Designing a minibinder against the RNA polymerase II subunit Rpb7

The target is fungal Rpb7, a subunit of DNA-directed RNA polymerase II: MPFFLKELSLTISLHPSYFGPRMQDYLKAKLLADVEGTCSGQYGYIICVLDSNTIDIDKGRVVPGQGFAEFEVKYRAVLWRPFRGEVVDAIVTTVNKMGFFANIGPLNVFVSSHLVPPDMKFDPTANPPNYSGEDQVIEKGSNVRLKIVGTRTDATEIFAIATMKEDYLGVL

The starting binder has 65 residues: RISFSEFRALFFLLKNLTDEQYELMERLLEGFIDDDDGDDDDDDDEEFAEAFFDFLESYYERYFR

Here is the predicted structure of the unmutated complex.
Amino acid sequence: MPFFLKELSLTISLHPSYFGPRMQDYLKAKLLADVEGTCSGQYGYIICVLDSNTIDIDKGRVVPGQGFAEFEVKYRAVLWRPFRGEVVDAIVTTVNKMGFFANIGPLNVFVSSHLVPPDMKFDPTANPPNYSGEDQVIEKGSNVRLKIVGTRTDATEIFAIATMKEDYLGVL
Amino acid sequence: RISFSEFRALFFLLKNLTDEQYELMERLLEGFIDDDDGDDDDDDDEEFAEAFFDFLESYYERYFR
């Protein structure tokens, strides 16, 4: 699981009602709320912002005609990026005839029905829909172990395709 | 070829298929991955993933332009 550190920046707008002695604390809290768990494009997902004492907030500027201020906030973060071959544990969110979707935190993963073990069959009559085999069920809320086999990435999101068709993979 | 917002729309579609849409997509997907000759080698999963992404791009261009 490749984690790495990166210095990042974000512009935060602040309404005048927050001007005052606790403004710095508010800006730091808003930074964390806005960035943790989000995708930073090609760098991956922001897991956490490091060491709040090293967050650098500039002096800001008032936006003409608007009355609010904009601040450039610089911070360091731990990032995570999935890569092909990685074995991950995910929570199933949606099941249909094409396969199922699961999440690993903010990451969306799709497992095609072609990549589900062949002894598991889609049951459209179940509510919620599921894939079921002899002793296992894949349904919304299931914990599953998957291997990532393909990814597509842009500035704001990562999509992945994963398989469950190996002996060490499956429902947990 | 297609933008990421278009990929997002396709993933939303995959979550909300009608029976007619499913039947069409499955038929087209079968043509993209070519065969199911019973060879379930692990190495084919990565190839499937790339073909599936290519399929989604082809599907978008054909039915959403």

The site is a surface of strands and adjoining loops. It offers the target's hydrophobic Met98, Phe101, Phe110, Val149, Phe159 and Ile161 alongside its charged Arg84, Lys97, Arg152 and Glu157. The binder's first helix lies against target Phe101 and Phe159, its second meets target Lys97, Met98 and His114, and its third covers target Leu115, Val149 and Ile161.

No experiment stands behind what follows, since structures and binding outcomes alike are computed predictions. Each trial makes replacements in the best binder so far, called the parent sequence.

Trial 1. Phe11Trp/Lys15Arg/Glu26Met changes the first two helices. Phe11 rests on target Phe101 and Phe159, Lys15 on target Thr94 and Phe101, and Glu26 grazes target Met98 and His114. Predicted affinity probably stays level with the parent sequence, which is kept. Trp11 adds target Phe110, Trp11 and Arg15 hydrogen-bond to target Asn108, and Met26 settles against target Met98 and His114. Extra contacts evidently need not bring a gain.

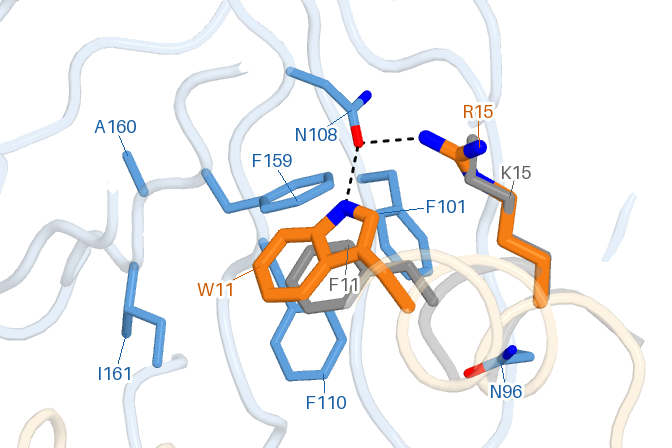
Phe11Trp/Lys15Arg near target Phe101, Asn108, Phe110 and Phe159, with old side chains gray, new ones orange and target residues blue. Throughout, dashed lines are the polar contacts of just the one model drawn; the description keeps to bonds found in a majority of the models.

Trial 2. Phe7Tyr/Glu26Leu/Phe48Glu replaces the lightly engaged Glu26 and two rings: Phe7, on target Phe159, and Phe48, on target Ser112, His114 and Leu115. Judged against the parent sequence, the set confers diminished predicted binding and is dropped. No reliable pose emerges. A carboxylate beside target Leu115 may be costly, but its effect is not isolated.

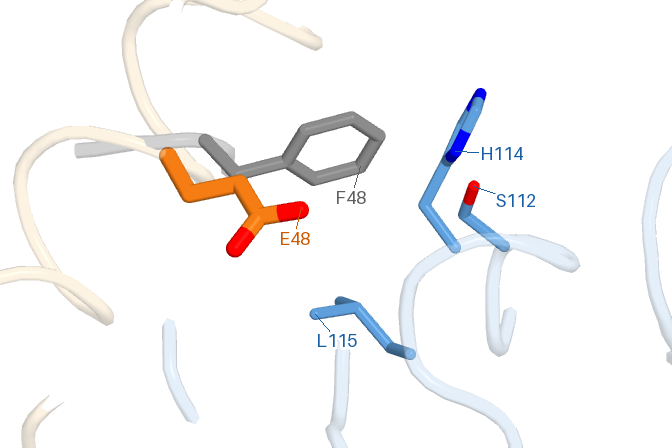
Phe48Glu with target Ser112, His114 and Leu115.

Trial 3. Ser5Glu/Phe11Trp/Glu57Asp revisits Phe11, on target Phe101 and Phe159, along with two residues lacking steady contacts. Carrying these replacements, the binder is expected to attach more firmly, and it becomes the parent sequence. Trp11 again reaches target Phe110, while Asp57 takes over from binder Glu50 in a salt bridge to target Arg152. Both may help, though trial 1 cautions against crediting tryptophan alone.

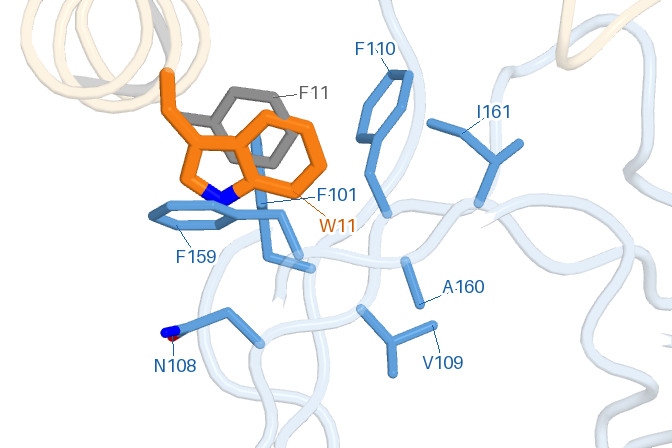
Phe11Trp with target Phe101, Phe110 and Phe159.

Trial 4. In Phe4Gly/Lys15Val/Glu26Lys, the outgoing Phe4 touches target Arg152, Thr153, Asp154, Glu157 and Phe159, Lys15 touches target Phe101, and Glu26 hydrogen-bonds to target His114. Compared with the parent sequence, the variant's computed binding is judged far worse, and it is discarded. Without a dependable pose, contacts cannot show which replacement is responsible.

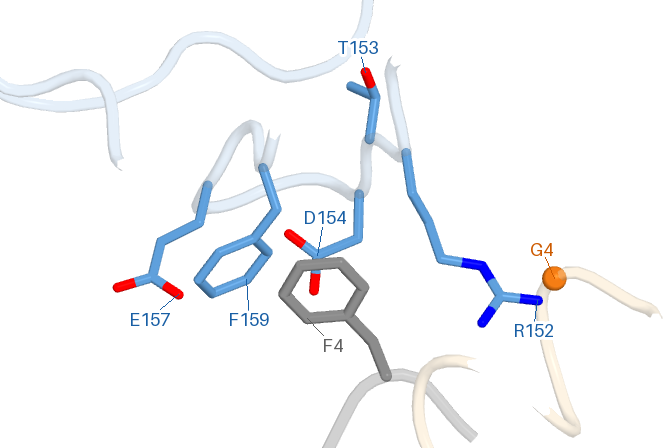
Phe4Gly, with the variant laid onto the earlier pose, beside target Arg152, Asp154, Glu157 and Phe159.

Trial 5. Arg1Lys/Ile2Phe/Glu46Ser alters Arg1, near the like charge of target Arg152, Ile2, which brushes that arginine, and Glu46, which leans on target Val149 from the third helix. Modelling suggests much poorer binding, so the parent sequence stays. The binder's placement is uncertain, and lost packing at position 46 is only one possible cause.

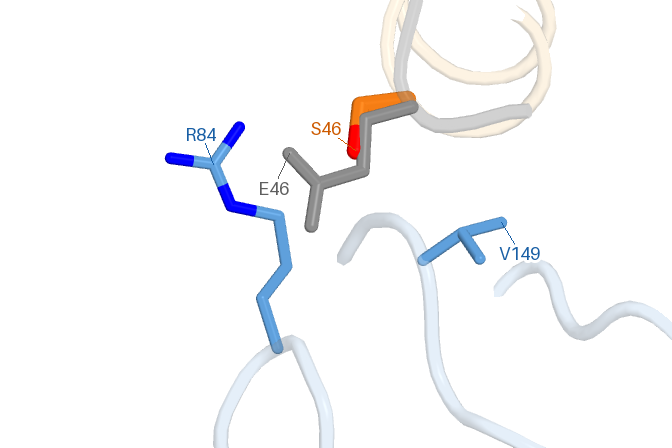
Glu46Ser with target Arg84 and Val149.

Trial 6. Phe52Met replaces a third-helix ring that sits against target Phe110 and Ile161. Predicted affinity sinks far below that of the parent sequence, which is retained. No trustworthy pose results. Methionine is hydrophobic too, so the patch probably needs the broad, rigid shape of the ring.

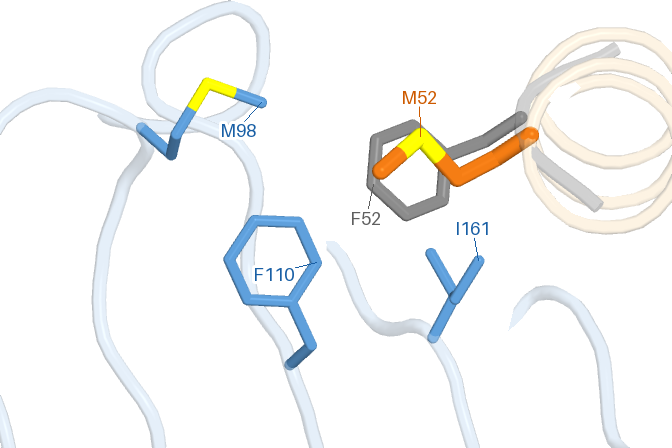
Phe52Met with target Met98, Phe110 and Ile161.

Trial 7. Phe52Arg exchanges the same ring, on target Phe110 and Ile161, for a positive side chain. Against the parent sequence, it confers greatly diminished binding in the prediction and is set aside. The complex cannot be modelled with confidence. Arginine presumably forfeits the ring's fit while bringing charge to a nonpolar surface.

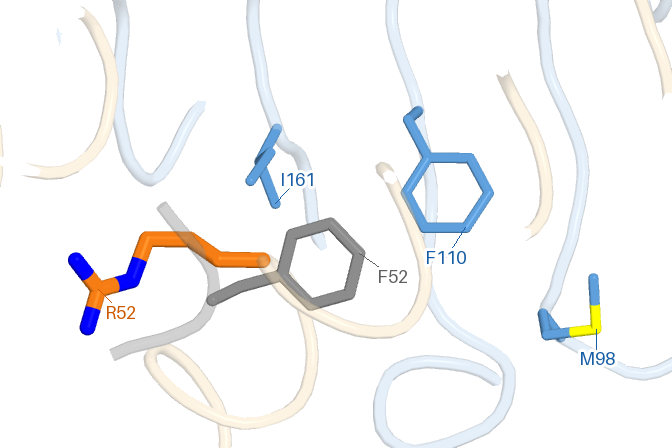
Phe52Arg with target Met98, Phe110 and Ile161.

Trial 8. Phe4Ser/Phe48Met/Ala49Met changes Phe4, along the target's Arg152 to Phe159 stretch, Phe48, on target Ser112, His114 and Leu115, and Ala49, on target Val149 and Ile161. This binder is expected to attach far less firmly and is not kept. Its pose is unresolved. Crowding at 49 and loss of the ring at 48 are plausible causes that this trial cannot separate.

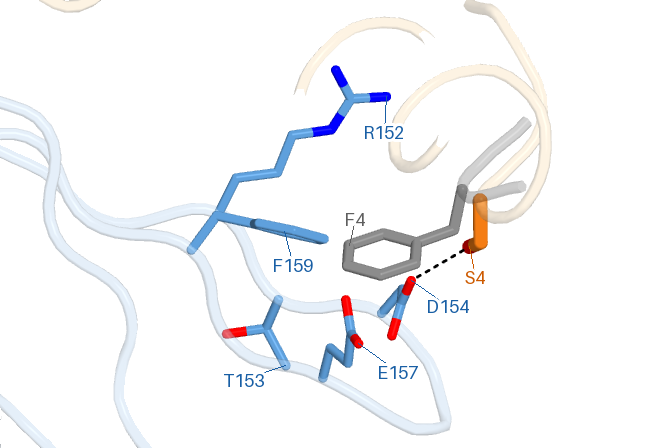
Phe4Ser with target Arg152, Asp154, Glu157 and Phe159.

Trial 9. Phe53Asp replaces a third-helix ring lying across target Gly150, Thr151, Arg152 and Ile161. Its computed binding is judged far worse, and the parent sequence stands. No convincing pose is found. Although aspartate could in principle pair with the arginine, it probably cannot make up for the surface the ring covers.

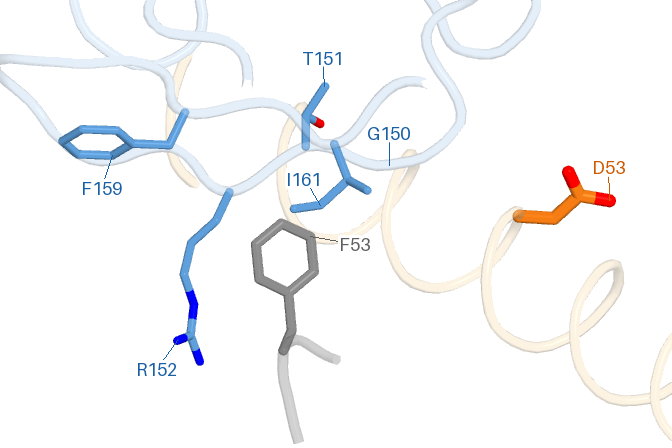
Phe53Asp, with the variant laid onto the earlier pose, beside target Gly150, Thr151, Arg152 and Ile161.

Trial 10. Ile2Leu/Glu46His/Phe48Ile changes Ile2, just touching target Arg152, Glu46, on target Val149, and Phe48, on target Ser112, His114 and Leu115. The calculation suggests much poorer binding, and the set is dropped. There is no reliable pose to read, but positions 46 and 48 both recur from earlier losses, hinting that their packing matters.

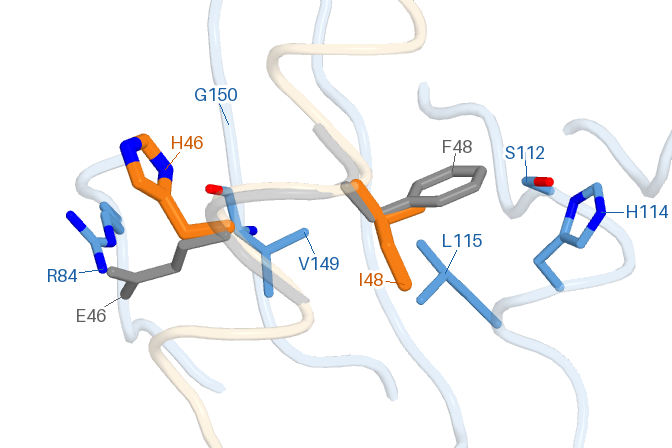
Glu46His/Phe48Ile with target Arg84, His114, Leu115 and Val149.

Trial 11. Phe4Gly removes the first-helix side chain that touches target Arg152, Thr153, Asp154, Glu157 and Phe159. Predicted affinity probably rises above that of the parent sequence, and the replacement is carried forward. Gly4 only skims target Asp154, but binder Ile2 gains a backbone hydrogen bond to target Arg152, and Phe53 reaches target Phe159. Removing the ring may let its neighbours settle closer. The loss in trial 4 therefore seems to involve the accompanying replacements.

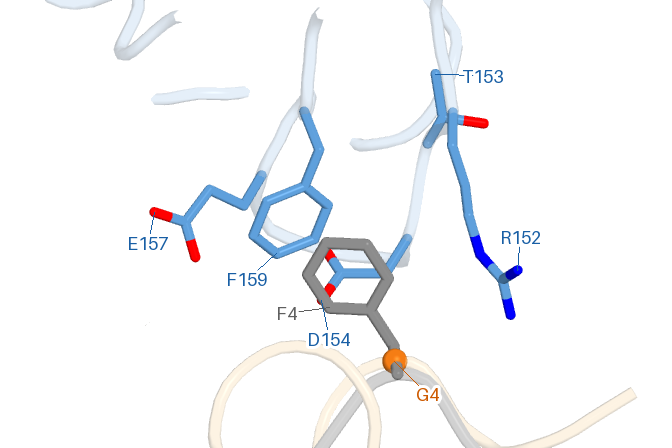
Phe4Gly with target Arg152, Asp154, Glu157 and Phe159.

Trial 12. Lys15Ala shortens a residue that now lies on target Phe101 and hydrogen-bonds to target Asn108. Judged against the parent sequence, it confers essentially no change in predicted binding, and lysine stays. Ala15 keeps the ring contact without the hydrogen bond, which suggests that this bond adds little.

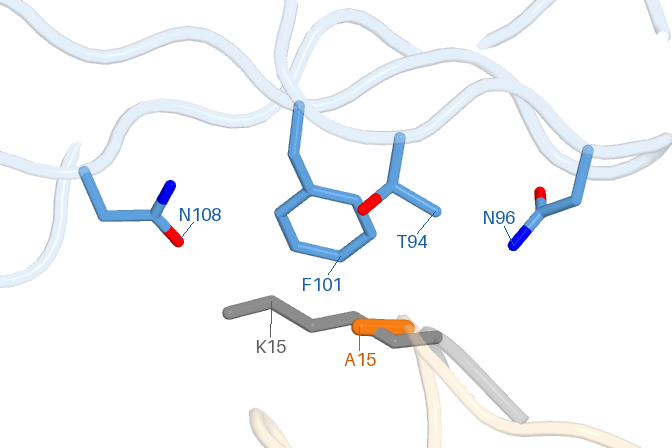
Lys15Ala with target Thr94, Asn96, Phe101 and Asn108.

Trial 13. Asp42Leu/Asp43Thr/Phe55Met changes two loop residues and one in the third helix, none in steady contact with the target. Carrying them, the binder is predicted to attach more firmly, and it becomes the parent sequence. Leu42 grazes target Arg84, and binder Glu46 now rests against that arginine. These small changes hardly explain the gain. Reduced repulsion within the binder's very acidic loop may contribute.

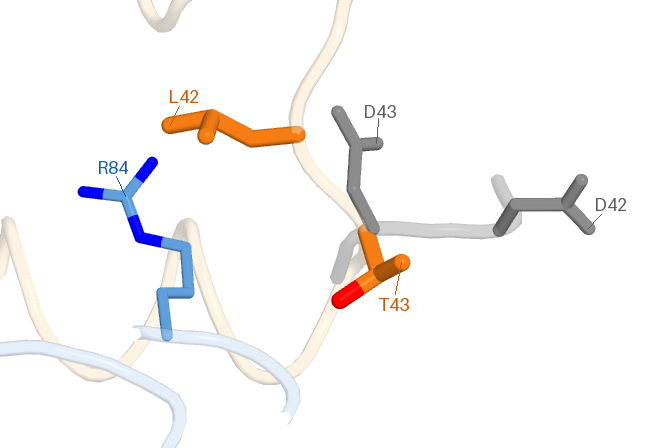
Asp42Leu/Asp43Thr near target Arg84, with the old binder laid onto the new pose.

Trial 14. Phe48Thr puts a small, branched residue in place of the ring on target Ser112, His114 and Leu115. Its modelled binding is judged worse than that of the parent sequence, so phenylalanine remains. Thr48 reaches only target Leu115, and binder Asp45 loses contact with target Val149. The ring's breadth appears useful, consistent with the losses in trials 2, 8 and 10.

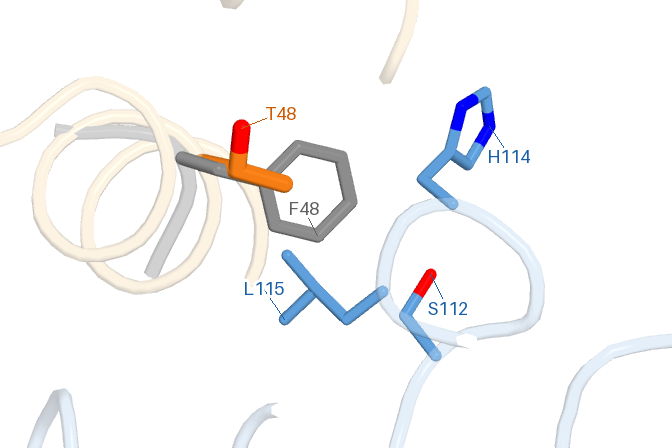
Phe48Thr with target Ser112, His114 and Leu115.

Trial 15. Arg8His replaces a first-helix residue that touches target Glu157 and Phe159 and forms a salt bridge with the glutamate. Modelling suggests about unchanged binding, and arginine is kept. His8 touches both partners and hydrogen-bonds to the glutamate, while Trp11 adds target Ala160. A hydrogen bond can apparently stand in for the salt bridge here.

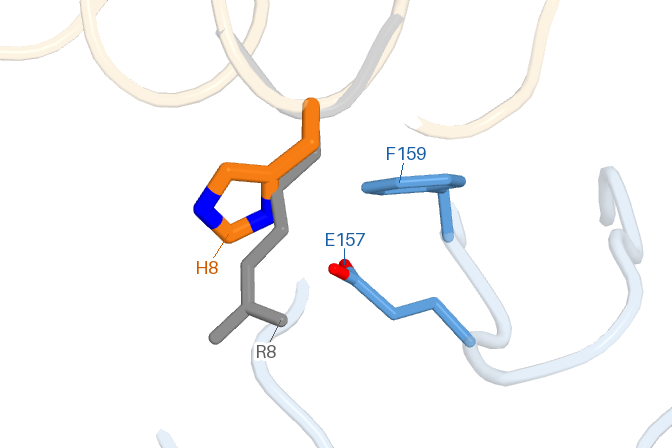
Arg8His with target Glu157 and Phe159.

Trial 16. Ile2Glu/Trp11Val/Lys15Leu changes Ile2, with its backbone hydrogen bond to target Arg152, and Trp11, on target Phe101, Phe110 and Phe159. It also changes Lys15, which touches target Phe101, has a backbone hydrogen bond to target Asn96 and, like Trp11, bonds to target Asn108. Predicted affinity falls far below that of the parent sequence, which stays. All those hydrogen bonds vanish, Val11 misses target Phe110, and Arg8 leaves target Phe159, although binder Phe7 gains contacts. Valine may be too small for this aromatic patch, but the other replacements could share the blame.

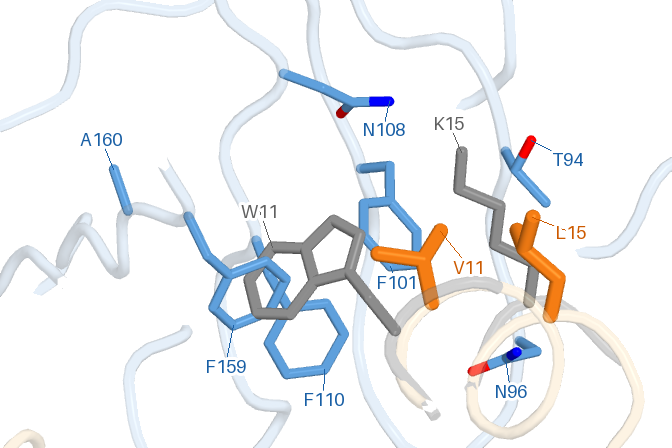
Trp11Val/Lys15Leu with target Phe101, Asn108, Phe110 and Phe159.

Trial 17. Ala49Thr enlarges the third-helix residue facing target Val149 and Ile161. With it, the binder is expected to attach less firmly, so alanine stays. Thr49 keeps both partners and Trp11 gains target Ile161, but Glu46 loses target Val149 and Ile2 loses its bond to target Arg152. Extra bulk probably nudges the binder out of position, as methionine may in trial 8.

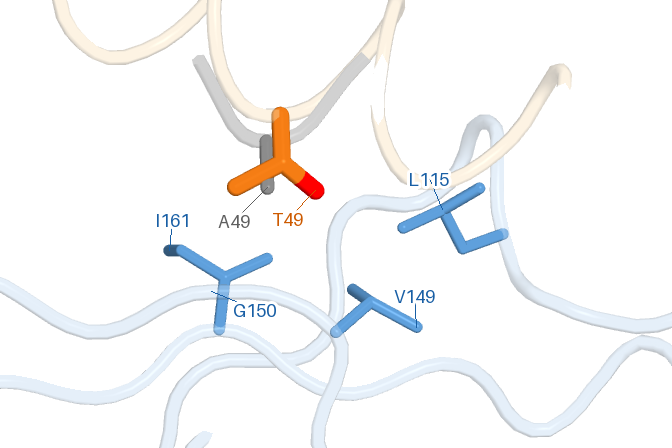
Ala49Thr with target Leu115, Val149, Gly150 and Ile161.

Trial 18. Asp37Glu lengthens a loop residue with no lasting target contact. Its computed binding is judged roughly equivalent, and the parent sequence is unchanged. Glu37 also finds no steady partner, so keeping the charge at this distance from the site probably matters little.

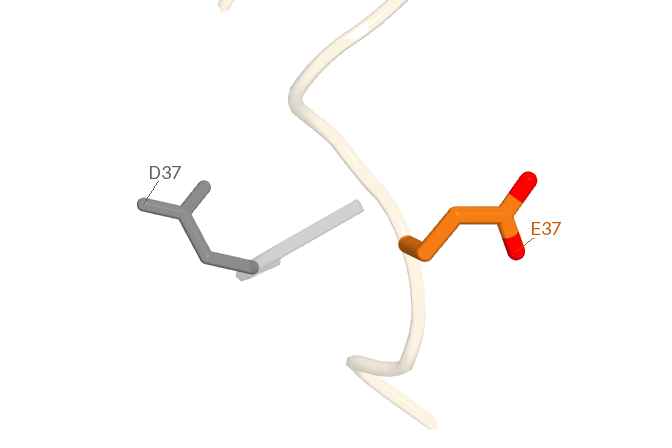
Asp37Glu, with the old binder laid onto the new pose and no target residue close enough to draw.

The best design overall comes from trial 13: RISGEEFRALWFLLKNLTDEQYELMERLLEGFIDDDDGDDDLTDDEEFAEAFFDMLDSYYERYFR

It carries Phe4Gly/Ser5Glu/Phe11Trp/Asp42Leu/Asp43Thr/Phe55Met/Glu57Asp. Its predicted binding is far better than that of the starting binder, and its interface is modelled with confidence.

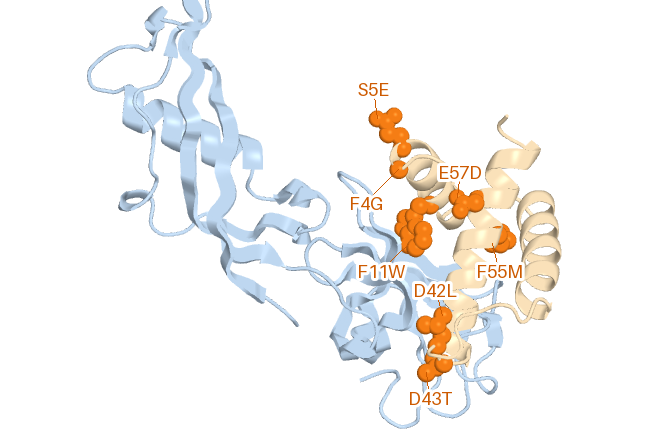
The final complex, with the target pale blue, the binder pale orange and side chains that differ from the start as orange spheres.

The predictions favor an aromatic face on the binder's third helix: Phe48 against target Ser112, His114 and Leu115, Phe52 against target Met98, Phe110 and Ile161, and Phe53 across target Gly150 to Arg152. Among these rings, a small Ala49 suits target Val149 and Ile161. On the first helix, Trp11 spans target Phe101, Phe110 and Phe159, although its benefit is never isolated, and glycine is preferred to phenylalanine at position 4.

Around this core, binder Asp19, Glu50 and Asp57 pair with target Lys97, Arg84 and Arg152 respectively, though none is tested alone. Binder Glu46 lies against target Arg84 and Val149, and both multiple replacements that include it fare badly. There is more freedom elsewhere, with histidine tolerated at binder position 8, alanine at 15 and glutamate at 37. The predictions argue against giving up the rings at 48, 52 or 53, placing charge at 52 or 53, and adding bulk at 49.